The target was F420H(2)-dependent biliverdin reductase, and the starting design was a 64-residue minibinder. All structures and binding outcomes described here were computed, and none was measured in an assay.

Target sequence: MDAGEQHDADDEFVRFWQERRVCFLSTRRADGTPHLVPVGVTYDHATRNARVITSRDTAKARNVRRAAGAVVAVGQVDGRRWSTLEGVATVRDDAGAVRDAETRYAARYRQPRANPERVVIEIDVRRFLGTVRPSERRPGA

Starting binder sequence: MYFDFEYDDPEDLLLFAEVILSDIRESGSSSPEAERRLKEYVLRTYRKYFGNDPEILREIEAIF

The binder presented an acidic face to a site rich in basic side chains. Its loop residues D8 and D9 sat against target S55, T58, A59 and K60. Along its first helix, E11, D12 and E18 formed salt bridges, while L14 lay on two target arginines and L15 and V19 covered target V22. From its third helix, I56 and E59 reached target R113. Each mutant was built on the best design so far, the incumbent, and compared with it.

With D9->T, the predicted complex seemed far more loosely bound. The aspartate had hydrogen-bonded to both the side chain and backbone of target S55. Neutral, branched threonine may have been unable to replace it, but the mutant gave no reliable pose to inspect.

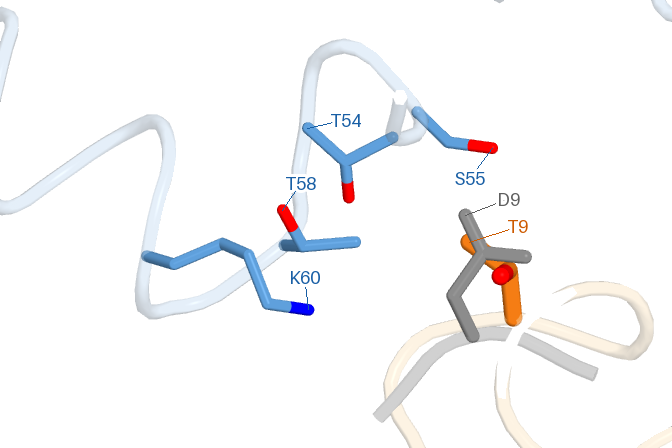
D9->T beside target T54, S55, T58 and K60, with the old side chain gray, the new one orange and target residues blue. In every panel, a dashed line is a polar contact in that particular model; some don't hold up in repeat predictions, and the text doesn't count them.

The pair L15->M/E18->D raised predicted affinity, and this mutant became the incumbent. On the first helix, flexible methionine kept leucine's contacts with target V22 and Y109 and also reached V39 and Y105. The shorter aspartate held its salt bridge to target R20 but lost the one to R110. Broader packing plausibly helped, though this mutant alone could not separate the swaps.

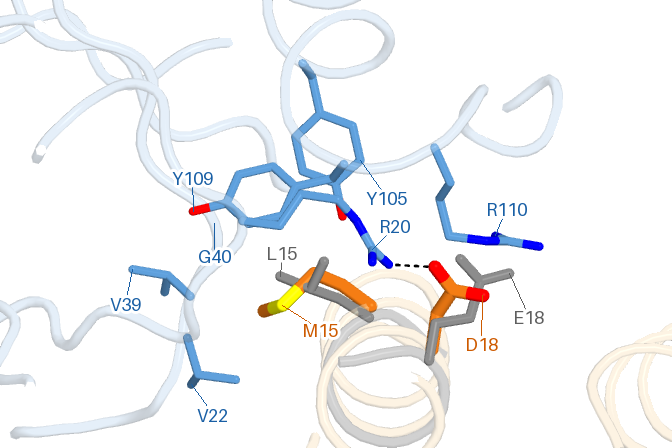
L15->M/E18->D among target R20, V22, V39, Y105, Y109 and R110.

Given E11->I, modelled binding stayed about level, and the incumbent remained. This first-helix glutamate had formed salt bridges with target R110 and R118 and a hydrogen bond to the R113 backbone. Isoleucine instead rested against target I53 and Y105, so nonpolar contact may have offset the lost polar bonds.

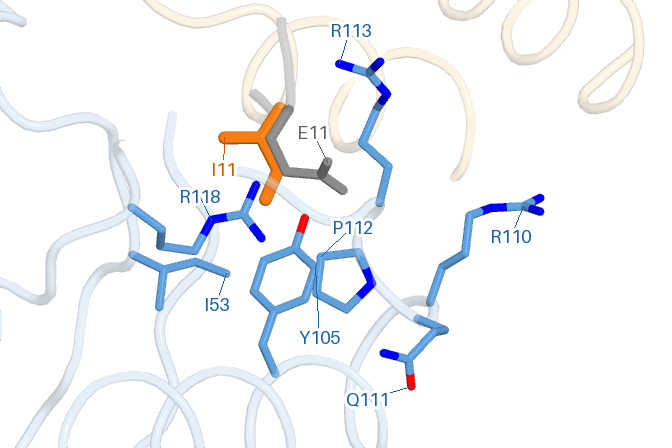
E11->I near target I53, Y105, R110, R113 and R118.

In the D12->P mutant, the binder's predicted hold was weaker. Proline gave up the salt bridge to target K60 and only grazed P38, while binder D8 and D9 each lost a polar contact. Its rigid ring may also have disturbed the beginning of the first helix.

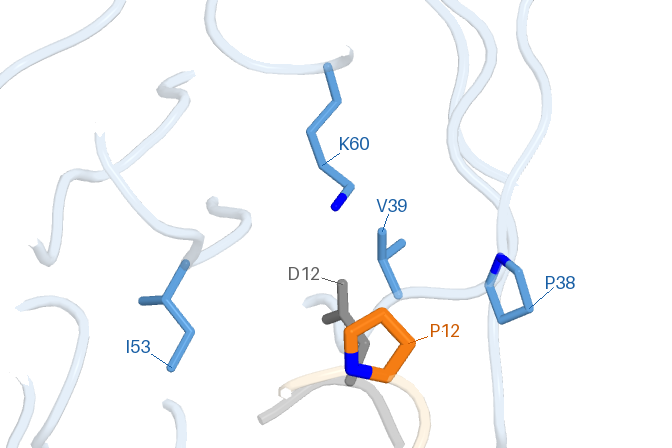
D12->P with target P38, V39, I53 and K60.

D9->T/E11->Y was predicted to strongly disfavor complex formation. It replaced both the loop aspartate bonded to target T54 and S55 and the glutamate between target R110 and R118. No dependable pose emerged, but D9->T had done that alone, so the effect of tyrosine remained unknown.

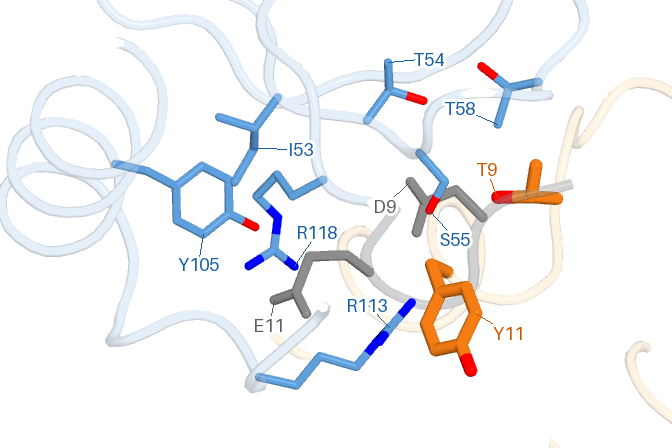
D9->T/E11->Y amid target I53, T54, S55, Y105 and R118.

With F5->W, the modelled complex seemed about as tightly bound, and the swap was not kept. Neither aromatic side chain at this loop position made lasting contact with the target, so the larger ring apparently had nothing to add.

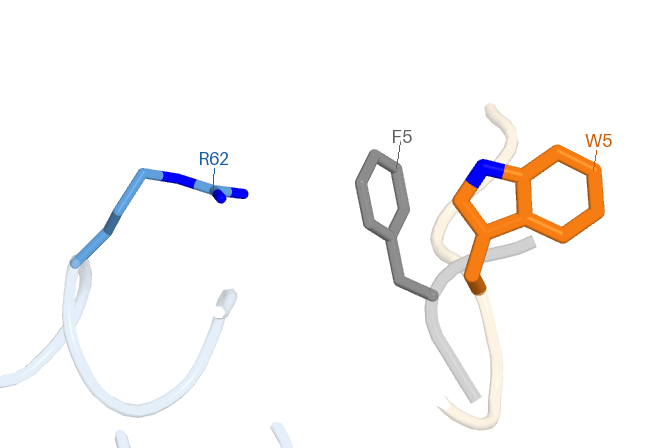
F5->W with target R62.

Together, E11->H/S22->T sharply lowered predicted affinity. Histidine traded the glutamate's salt bridges for contact with target I53 and Y105. Farther along the helix, threonine touched target R20 without serine's hydrogen bond, and binder D18 switched its salt bridge from target R20 to R110. Since E11->I had been tolerated, lost charge alone seemed an insufficient explanation, and neither swap could be singled out.

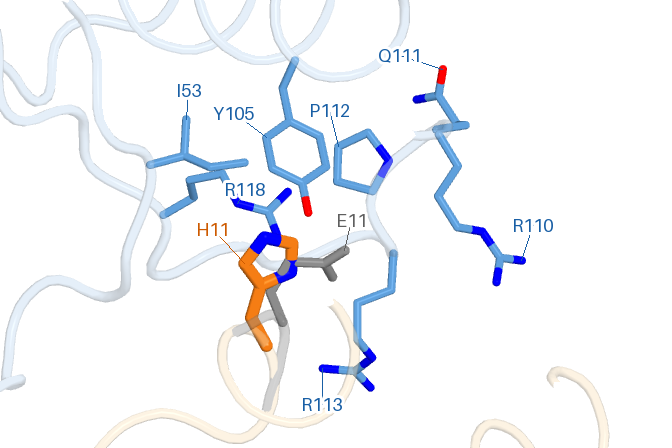
E11->H near target I53, Y105, R110 and R118.

Given D8->S/L14->Y, computed binding dropped. Serine only brushed target T58 and K60, lacking the loop aspartate's salt bridge to K60 and hydrogen bond to the A59 backbone. Tyrosine lay against target R113 as leucine had. The loop losses looked the likelier cause, although the swaps were not tested separately.

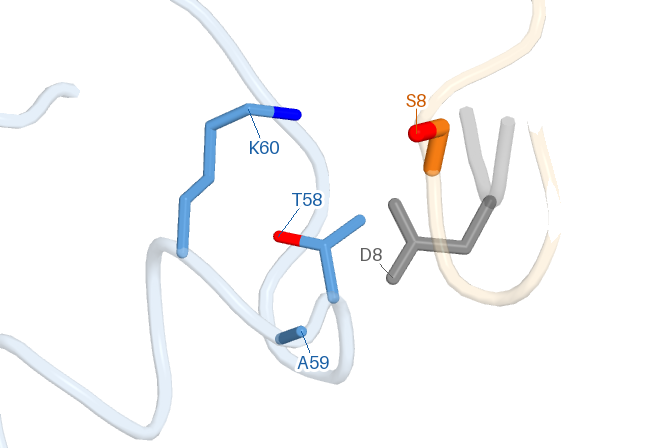
D8->S beside target T58, A59 and K60.

In the D18->E mutant, the predicted hold was stronger, making it the new incumbent. With one more methylene, glutamate formed salt bridges to both target R20 and R110, where aspartate had bridged only to R20. This reversal left M15 as the sole difference from the start, which assigned the earlier gain to methionine. A useful swap had carried an unhelpful one along.

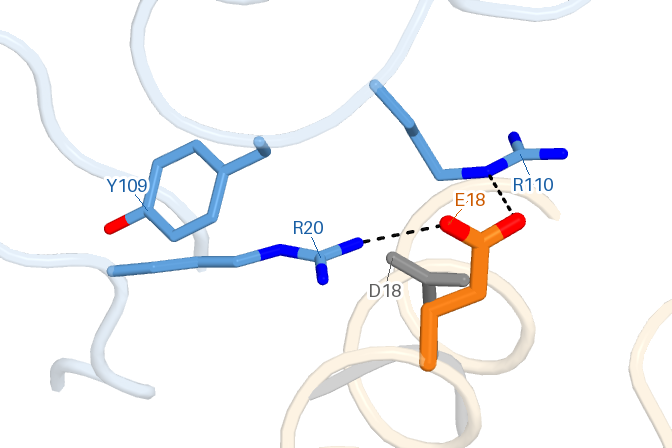
D18->E with target R20, Y109 and R110.

E35->K was expected to leave complex formation essentially unaffected and was not adopted. The charge reversal lay on the binder's second helix, where neither side chain steadily engaged the target.

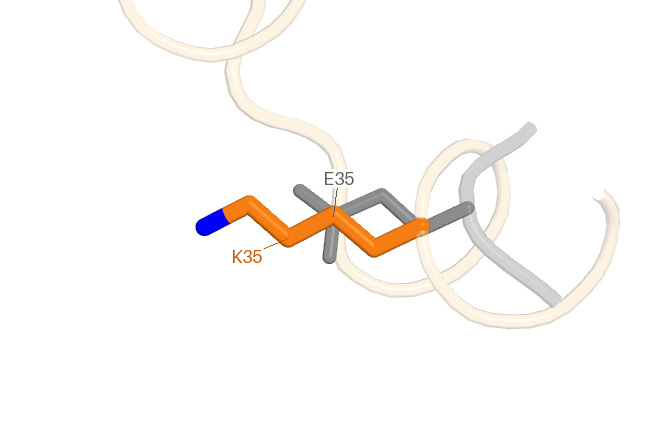
E35->K, with no target residue close enough to draw.

With L14->F, the predicted complex seemed about as tight, so leucine stayed. Both side chains leaned on target R110 and R113 from the first helix. Aromatic rings can stack against arginine, but here the ring brought no evident advantage.

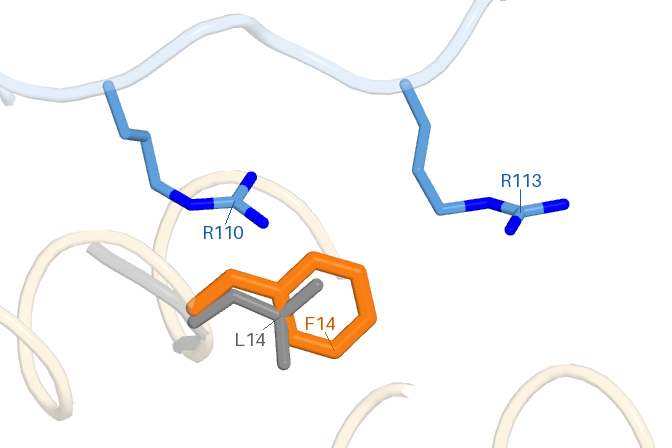
L14->F beside target R110 and R113.

The combination E11->M/E18->Y lowered modelled affinity. Methionine settled against target I53, Y105 and R118, while tyrosine touched R20 and R110 and hydrogen-bonded to the Y109 backbone. However, both glutamates' salt bridges vanished, and binder L14 lost its arginine contacts. The new packing apparently could not repay those combined losses.

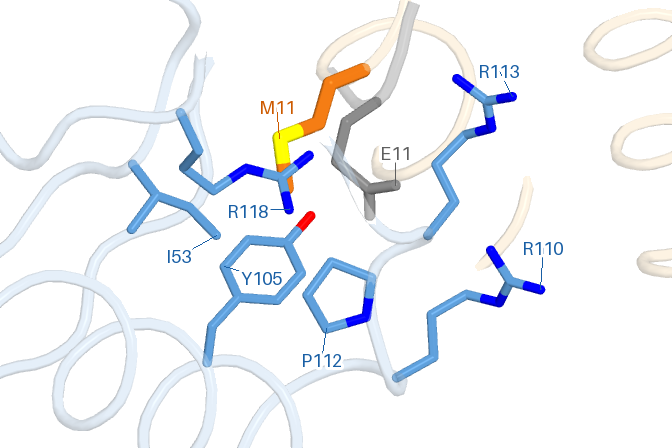
E11->M among target I53, Y105, R110 and R118.

Given M15->W, predicted binding dropped steeply. Methionine had fitted against target V39, Y105 and Y109. Tryptophan contacted target V22, P38, V39 and G40 and hydrogen-bonded to Y105, but the binder shifted, and its D8 and D9 changed partners. The rigid ring was probably too bulky for the original pose.

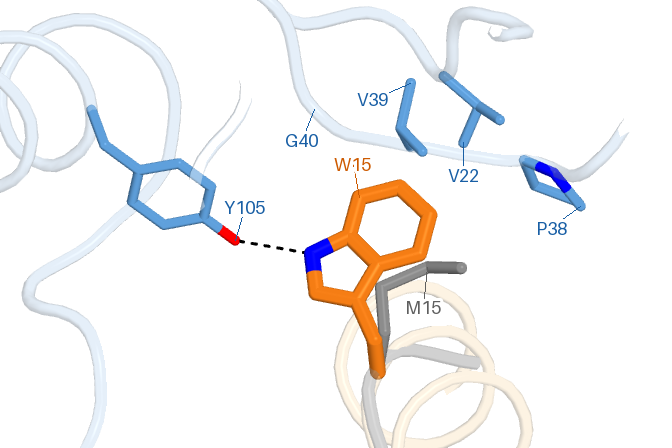
M15->W near target V22, P38, V39, G40 and Y105, with the old binder laid onto the new pose.

In the V19->E mutant, the computed hold was much weaker. Valine had nestled among target R20, R21, V22 and Y109. Glutamate gained a salt bridge to target R20 but lost R21 and Y109, and binder E11 parted from target Y105. This first-helix position seemed to need compact nonpolar packing despite the nearby arginines.

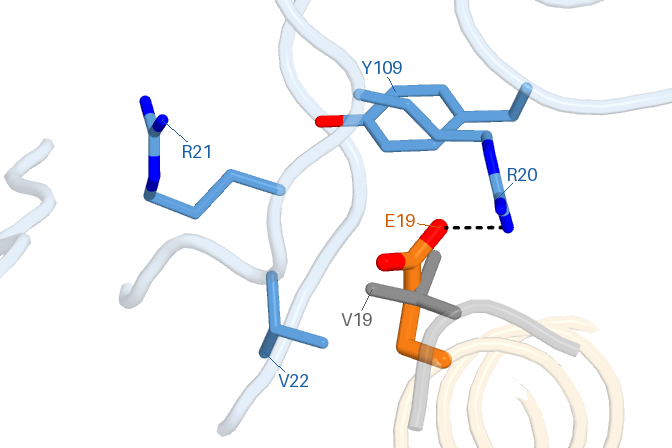
V19->E amid target R20, R21, V22 and Y109.

E26->K likely left complex formation unaffected, according to the prediction, and was set aside. Although it lay on the main binding helix, position 26 made no persistent target contact with either charge.

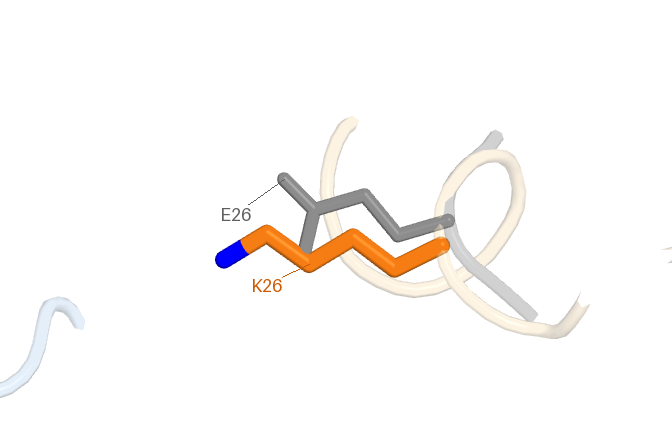
E26->K, with no target residue near enough to show.

With E6->N/E59->H, the modelled complex seemed far looser. Loop position 6 had no stable target contact before or after. On the third helix, histidine scarcely reached target R113, with which glutamate had formed a salt bridge, and the binder shifted, rearranging its D8 and D9 contacts. Losing that bridge was a plausible cause, though neither swap was isolated.

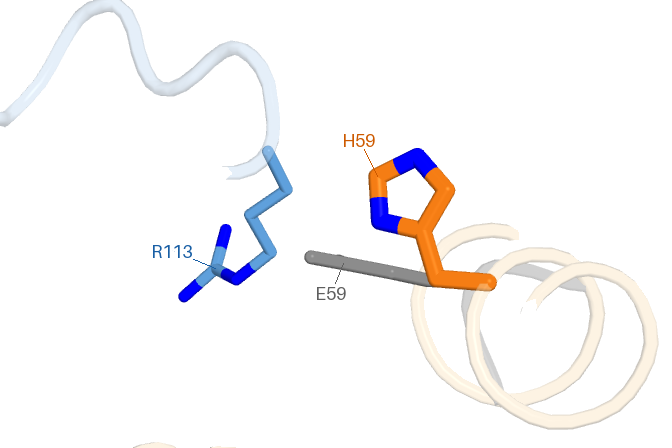
E59->H beside target R113, with the old binder laid onto the new pose.

The swap I56->D kept predicted affinity roughly unchanged and was not carried forward. On the third helix, a salt bridge to target R113 replaced packing against the same residue. Arginine offers both a charged tip and a nonpolar stem, and the two interactions seemed about equally useful.

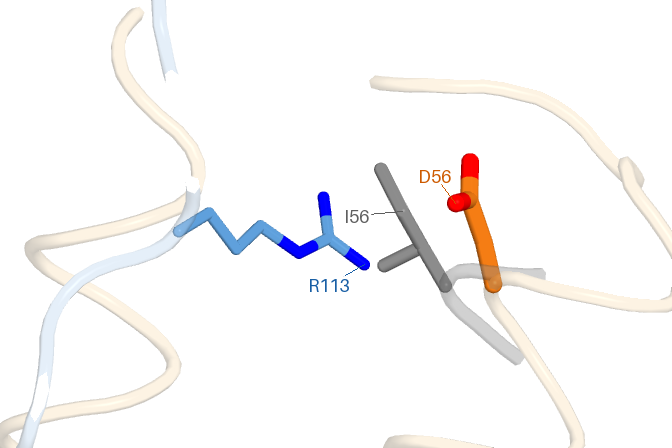
I56->D beside target R113.

Given E61->L, predicted binding rose, and the mutant became the incumbent. Neither side chain at this third-helix position made steady target contact. Elsewhere, binder D4 gained salt bridges to target R29 and R62, and binder P10 met target R113. The effect was presumably indirect, and the contacts did not explain how it arose.

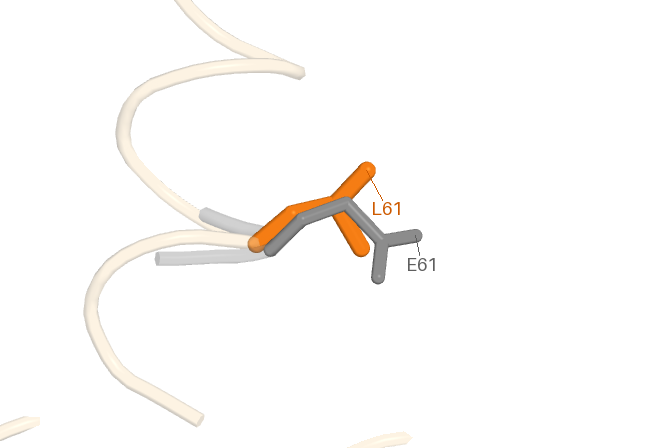
E61->L, with no target residue within drawing range.

The best design overall was therefore L15->M/E61->L, which was predicted to bind far better than the start, with a confidently modelled interface.

Final binder sequence: MYFDFEYDDPEDLLMFAEVILSDIRESGSSSPEAERRLKEYVLRTYRKYFGNDPEILREILAIF

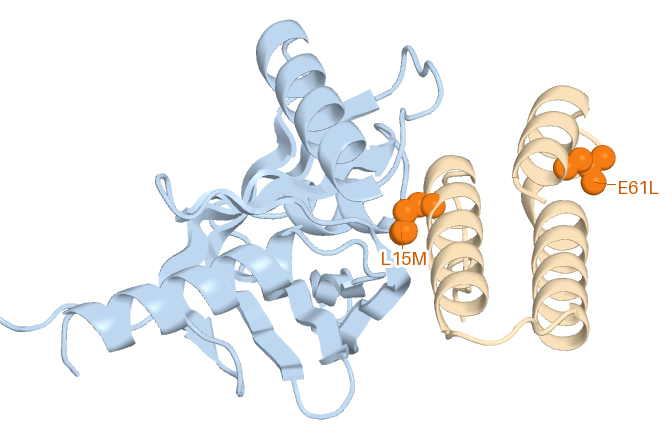
The whole final complex, with the target pale blue, the binder pale orange and side chains that differ from the start as orange spheres.

Against this target, the predictions favored acidic side chains around a closely fitted nonpolar patch. Binder D8 and D12 paired with target K60, and binder D9 hydrogen-bonded to target S55. Glutamate suited binder position 18 better than aspartate, apparently for its reach to target R110, while binder E59 paired with target R113. The patch called for flexible methionine at binder position 15, against target V22, V39, Y105 and Y109, and compact valine at 19. Leucine was favored at binder position 61, away from direct contact, and there was room for isoleucine at 11, phenylalanine at 14 or aspartate at 56.

The predictions argued against threonine at binder position 9, proline at 12, tryptophan at 15 and glutamate at 19. They also disfavored the paired swaps that removed an acid from the interface, though the cost of each partner remained uncertain.